The target is the head-to-tail stopper from Caudoviricetes.

Target sequence: MARAVCKFRKLPEKVEAAEYDGTKEGLDFITGWVREAGGVAFGAEELLWRHDMGTYWHPEHRFVYLPQGARGAGSPITSLRDDELVVRTSSNTYALVFPGDYVVRSRSGFYPRSAESFHRSHVPNRRRGTNTTPALPAAV

Starting binder, an 88-residue minibinder and the first parent sequence: SQLEEIEARYKKAAEKYGLKPIPKMFKRLKKIYDELGPDVVQRMVEEAIRAADKAYEKSGDKEAGADAFIARMLELIAKYKKVKRARQ

Every structure and every binding outcome described here is computed by a model; none has been measured.

What happens when the binder takes K16→F/D61→E, one swap in helix 1 and one in the loop before helix 4? The pair is predicted to bind more weakly than the parent sequence, which stays as it is. K16 has no steady contact with the target, while D61 forms a salt bridge with target R88. E61 keeps the negative charge but is longer, and that extra length may suit the site less well. The model places neither new side chain reliably, so the contacts cannot say which swap costs more.

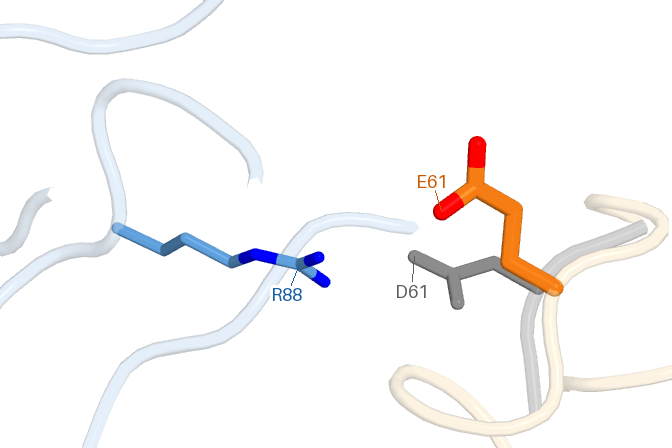
Close-up of D61→E with target R88, the variant laid onto the earlier pose; the old side chain is gray, the new one orange and the target's residues blue. In every panel, a dashed line is a polar contact in that particular model; some don't hold up in repeat predictions, and the text doesn't count them.

How does K20→N/I22→T, in the loop between helices 1 and 2, compare with the parent sequence? Predicted binding is much stronger, and both swaps carry forward. N20 keeps the backbone-to-backbone H-bond with target M53 that K20 makes. I22 packs against target D52 and M53; T22 instead H-bonds to D52, backbone to backbone and also from its side chain to D52's backbone. A small polar residue probably suits this exposed backbone better than a greasy one. The whole pose also shifts: Y10 gains an H-bond to target W49, while K24 loses a salt bridge with D52 and D61 loses its own with R88. The gain therefore belongs to the pair.

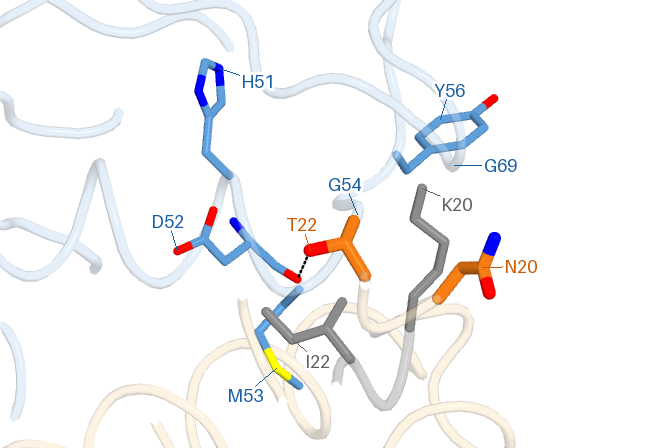
Close-up of K20→N/I22→T with target H51, D52, M53, G54, Y56 and G69.

Next comes E35→A/I70→V, in helices 2 and 4: what does it do? It is predicted to impair binding, so the parent sequence is kept. Position 35 has no steady target contact before or after. I70 packs on target E46, W49, R50 and M53; V70 reaches R50, M53 and T55 but loses E46 and W49. The likely reason is size, since valine is one carbon shorter. Y10 also loses its contacts with W49 and M53, so the damage spreads beyond the swapped residues.

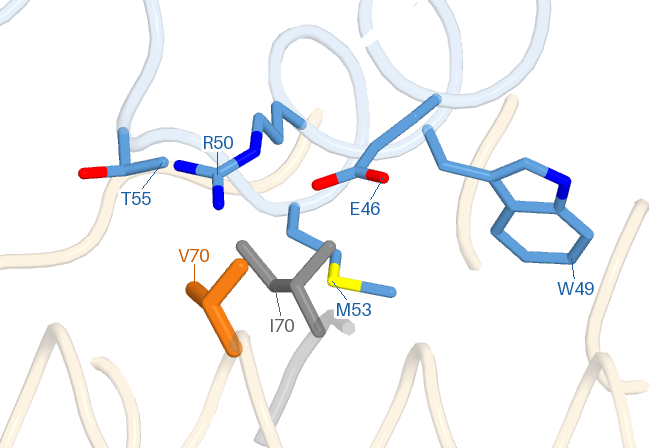
Close-up of I70→V with target E46, W49, R50, M53 and T55.

Is E5→R/L19→N, in helix 1 and the loop after it, better or worse than the parent sequence? Better: there is a plain predicted gain, and both swaps are carried forward. Residue 5 has no steady target contact in either form. L19 packs on target M53 and T55, and N19 keeps that packing while adding an H-bond to T55, which leucine's side chain cannot make. Around it, G18 and N20 gain backbone H-bonds with target Y56 and G54. The contacts point to N19, though R5 is never tested alone.

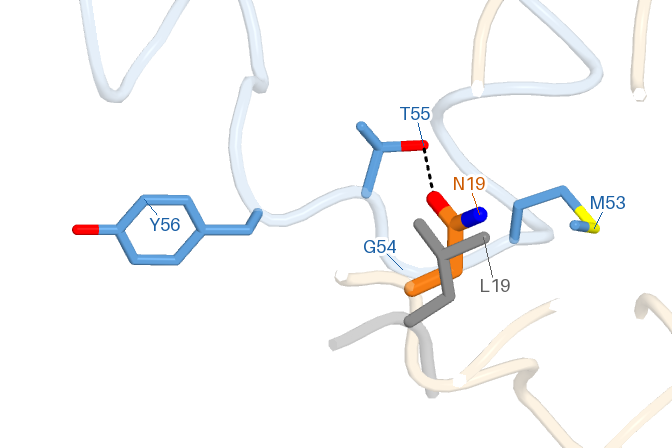
Close-up of L19→N with target M53, G54, T55 and Y56.

What does K24→G/L74→A do, trimming one side chain in helix 2 and another in helix 4? It is predicted to bind far more weakly, and the parent sequence stands. K24 packs on target D52, and L74 covers E45, E46 and W49. Glycine has no side chain and alanine only a stub, so both probably give up contact area. The variant's interface is not modelled with confidence, and the loss cannot be divided between the two.

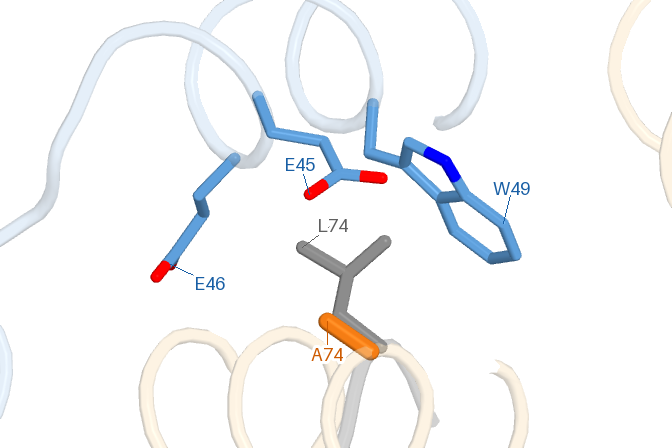
Close-up of L74→A with target E45, E46 and W49, the variant laid onto the earlier pose.

Now N19→L/N20→K puts the starting residues back in the loop, while T22 and R5 stay. How does it fare? Predicted binding is weaker, and N19 and N20 remain in the parent sequence. L19 still packs on target M53 but loses T55, both the packing and the H-bond. K20 keeps its backbone H-bond with M53 but not the one with G54. G18 loses Y56, and K58 loses its contacts with E36. This fits the idea that polar asparagine suits the loop, though the two positions are again changed together.

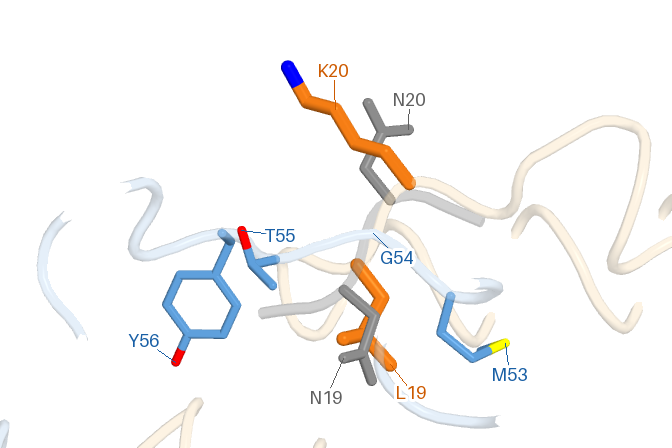
Close-up of N19→L/N20→K with target M53, G54, T55 and Y56.

Can helix 4 take I70→L/M73→P? The model predicts a large loss, and the parent sequence is unchanged. I70 touches target E46, W49, R50 and M53, but L70 is left with M53 alone. M73 packs on W49, which P73 only grazes. Proline tends to disrupt a helix, a probable reason for the size of the loss. H-bonds from loop residues G18, N19 and N20 to the target disappear too.

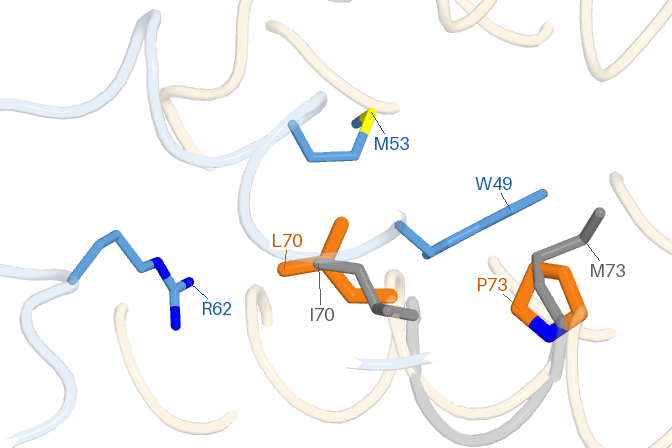
Close-up of I70→L/M73→P with target W49, M53 and R62, the old binder laid onto the new pose.

Consider E63→A/L74→I, both in helix 4. What is the result? It is predicted to bind far more weakly, so neither swap is kept. E63 is among the busiest residues in the interface: it forms salt bridges with target R50 and R88, H-bonds to Y94, and packs on V40 and W57. Alanine has no charge to offer the two arginines, a likely source of trouble. L74 packs on E45, E46 and W49, and its change to isoleucine may matter as well; the new contacts are too uncertain to tell.

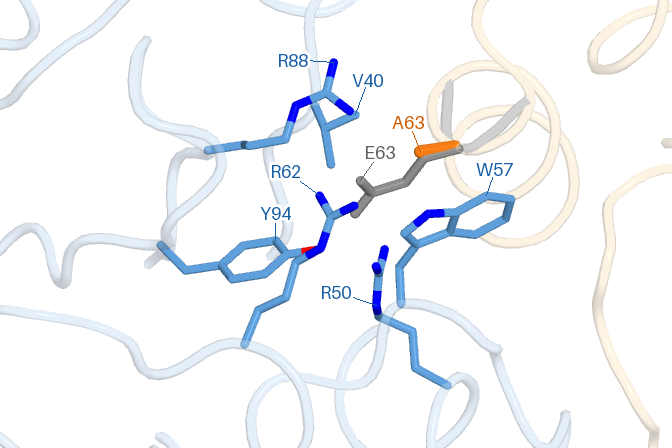
Close-up of E63→A with target V40, R50, W57, R62, R88 and Y94, the variant laid onto the earlier pose.

What follows from Y17→R/K58→F, at the end of helix 1 and in helix 3? A large predicted loss follows, and the parent sequence remains. Y17 has only a slight contact with target W57. K58 does more, forming a salt bridge with target E36 and an H-bond to that residue's backbone. Phenylalanine can do neither with its side chain, which probably hurts, although R17 may contribute.

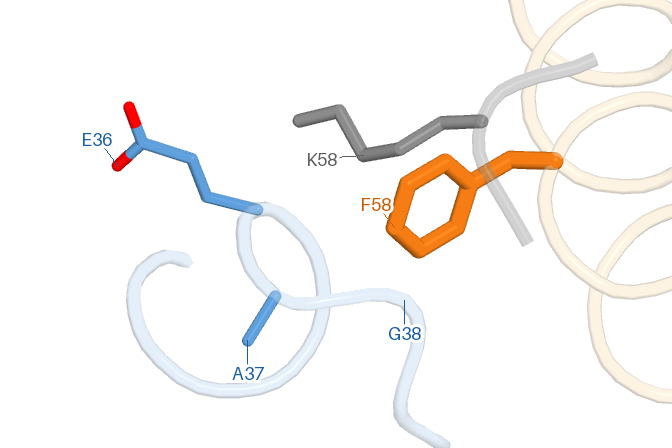
Close-up of K58→F with target E36, A37 and G38.

What about A14→L/P21→N, in helix 1 and the loop? The pair is predicted to bind more weakly, and it is not adopted. L14 does gain packing on target M53, where A14 makes only marginal contact, while N21 loses P21's light touch on D52 and M53. Nearby, Y10 and N19 no longer pack on M53 and G18 loses its H-bond with Y56, though N19 picks up new H-bonds to M53 and G54. Perhaps the larger leucine crowds its neighbors; more contact at one residue does not ensure a better interface.

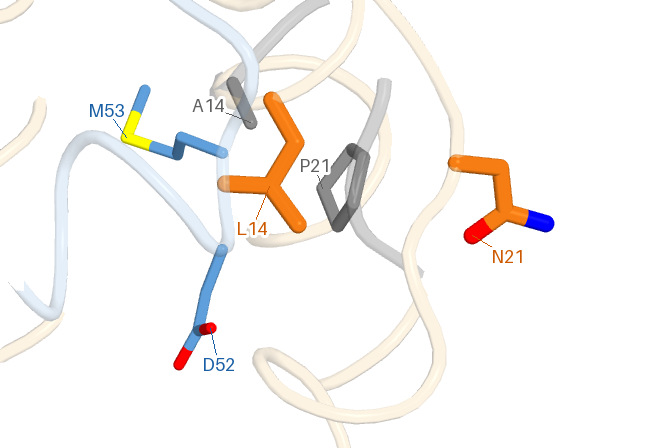
Close-up of A14→L/P21→N with target D52 and M53.

Helix 4 now receives E63→W/I70→R, a large aromatic in place of an acid and a charge in place of a greasy side chain. What is the effect? Predicted binding is far weaker, and the parent sequence holds its place. W63 cannot replace the salt bridges from E63 to target R50 and R88. R70 brings a positive charge to a spot where I70 packs beside R50, though E46 is also near. Loss of the acid is a reasonable suspect, but no dependable pose separates the two swaps.

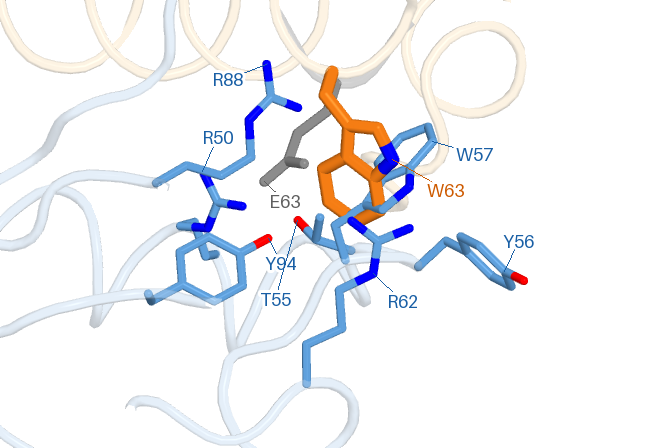
Close-up of E63→W with target R50, T55, Y56, W57, R62, R88 and Y94, the variant laid onto the earlier pose.

How does M25→F/L74→Y, in helices 2 and 4, turn out? It is predicted to impair binding severely, and M25 and L74 stay. Yet the local contacts look good: F25 touches the same target residues as M25 (W49, D52 and M53), and Y74 keeps E45, E46 and W49 and even adds an H-bond to E45. The pose shifts, however, and Y10 and N19 lose M53 while G18 loses Y56. The bulkier rings may force that shift, but the contacts do not fully explain so large a loss.

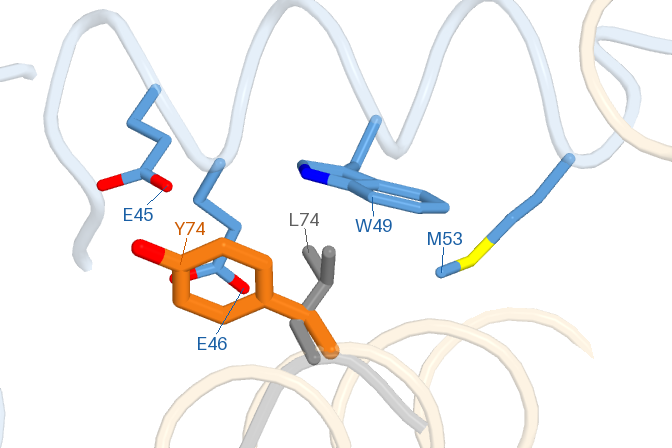
Close-up of L74→Y with target E45, E46, W49 and M53, the old binder laid onto the new pose.

What does T22→N/A71→I do, in the loop and helix 4? It brings a large predicted loss, so T22 and A71 are retained. T22 H-bonds to target D52 through both backbone and side chain, and A71 packs on R35. Asparagine is polar too, so polarity alone does not secure this position. Isoleucine is much larger than alanine and may crowd the interface, but no confident contacts show it.

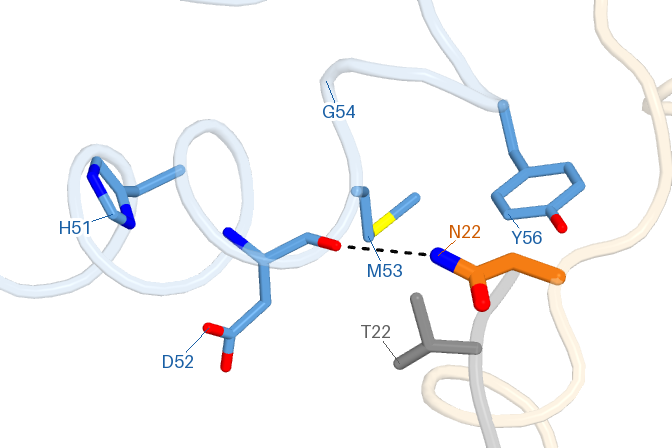
Close-up of T22→N with target H51, D52, M53, G54 and Y56.

The same two positions can take acids instead: T22→D/A71→E. Does that change the picture? No, this pair too is predicted to bind much more weakly, and the parent sequence stays put. D22 would set a negative charge near target D52, where repulsion is likely. E71 would lie near the positive R35, which sounds favorable, yet no benefit appears in the combined result.

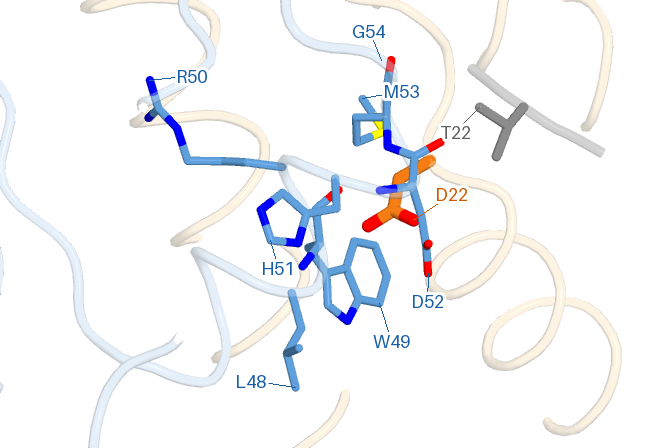
Close-up of T22→D with target L48, W49, R50, H51, D52, M53 and G54, the variant laid onto the earlier pose.

What becomes of the start of helix 4 with K62→I/E63→Y? The variant is predicted to bind far more weakly and is set aside. K62 packs on target W57, and E63 makes its salt bridges with R50 and R88. Tyrosine can H-bond but lacks glutamate's negative charge, a plausible reason for the loss. What I62 adds to it is unknown.

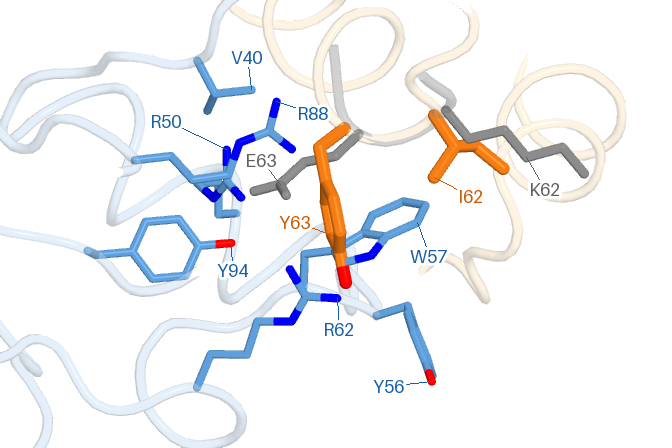
Close-up of K62→I/E63→Y with target V40, R50, Y56, W57, R62, R88 and Y94, the variant laid onto the earlier pose.

How does R28→E/K58→R, in helices 2 and 3, compare? There is a large predicted loss, and both original residues are kept. R28 packs on target W49 and pairs with D52; E28 would face that aspartate with the same charge, so repulsion is a likely cause. R58 keeps the positive charge that K58 uses with E36, so charge gives no reason to fault it, but the pair does not clear it either.

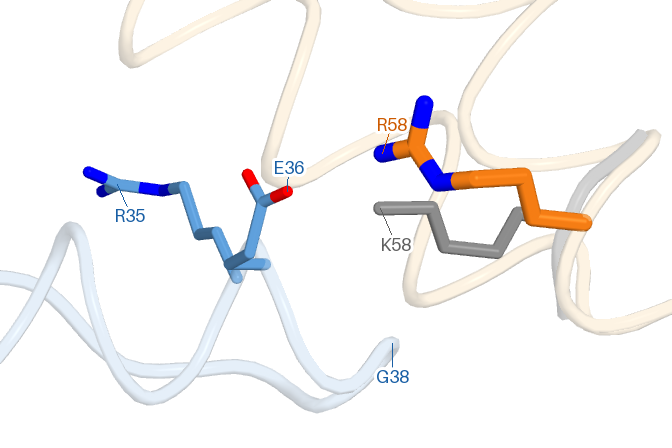
Close-up of K58→R with target R35, E36 and G38, the variant laid onto the earlier pose.

What does K24→R/R28→A do within helix 2? It is predicted to weaken binding greatly, leaving the parent sequence as it was. K24 packs on target D52, and R24 would still be positive. A28 cannot form R28's salt bridge with D52 and has little to lay against W49, so it is the likelier culprit, though not a proven one.

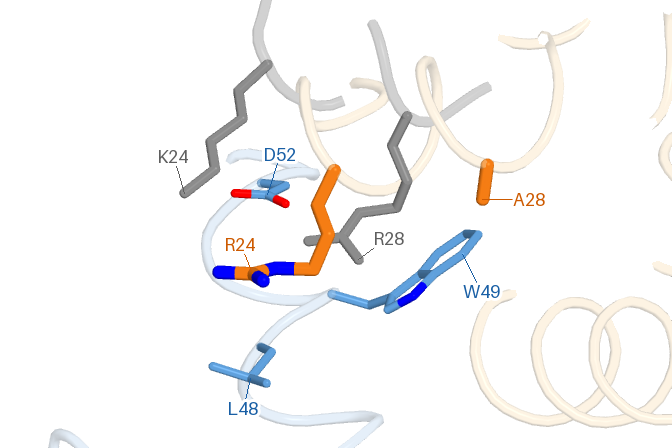
Close-up of K24→R/R28→A with target L48, W49 and D52, the variant laid onto the earlier pose.

And K58→R/L74→W, in helices 3 and 4? Predicted binding is again much weaker, and neither swap enters the parent sequence. K58 engages target E36, and L74 packs on E45, E46 and W49. Tryptophan is far bulkier than leucine and may not fit, while R58 remains unresolved because it never appears alone.

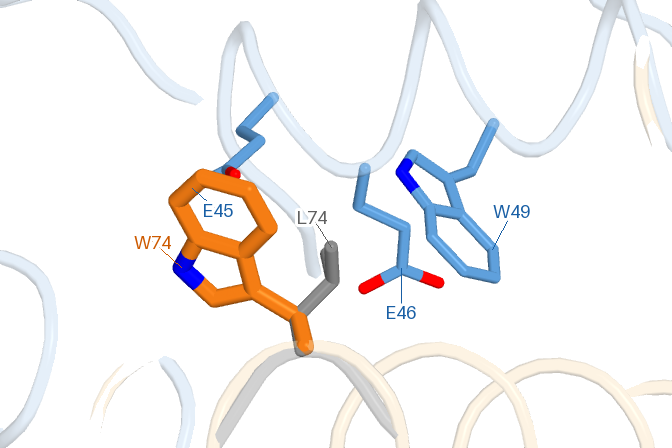
Close-up of L74→W with target E45, E46 and W49, the variant laid onto the earlier pose.

The best design overall is therefore the parent sequence reached with E5→R/L19→N. It differs from the start at four positions, R5, N19, N20 and T22, and is predicted to bind much more tightly than the start.

Final binder: SQLERIEARYKKAAEKYGNNPTPKMFKRLKKIYDELGPDVVQRMVEEAIRAADKAYEKSGDKEAGADAFIARMLELIAKYKKVKRARQ

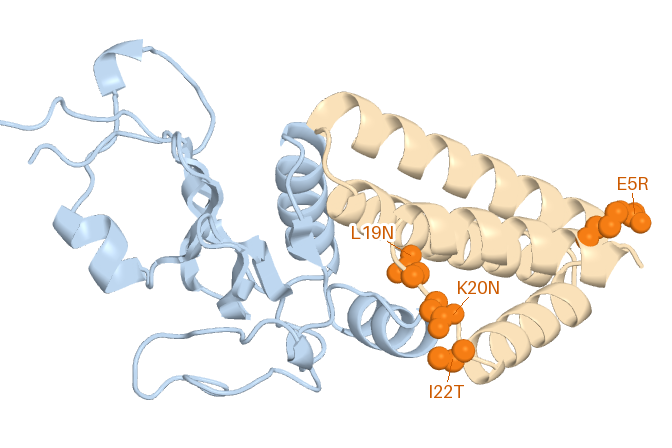
The whole final complex, with the target pale blue, the binder pale orange and the side chains that differ from the start shown as orange spheres.

What does this target want from a binder? The predictions favor a polar loop against target residues 52 to 56: asparagine at 19 and 20, and threonine at 22, where isoleucine, asparagine and aspartate all belong to weaker designs. In helix 4 they favor an acid at 63, facing R50 and R88; alanine, tryptophan and tyrosine there all accompany large losses. D67, near R35 and R50, appears to play a similar part but is never swapped. Isoleucine at 70 and leucine at 74 cover the W49 surface, and every substitute tried, smaller or larger, comes with a loss. Small A71 beside R35 also looks best left alone.

Positive side chains suit the acidic patches: R28 and K24 near D52, and K58 at E36. Even swaps that keep the charge, K24→R and K58→R, occur only in losing pairs, so lysine is the safer choice at both. The predictions advise against proline in helix 4, against removing charges that have a partner, and against adding bulk merely to gain contact. Because swaps come in pairs, each single-position lesson is a well-supported guess rather than an isolated result.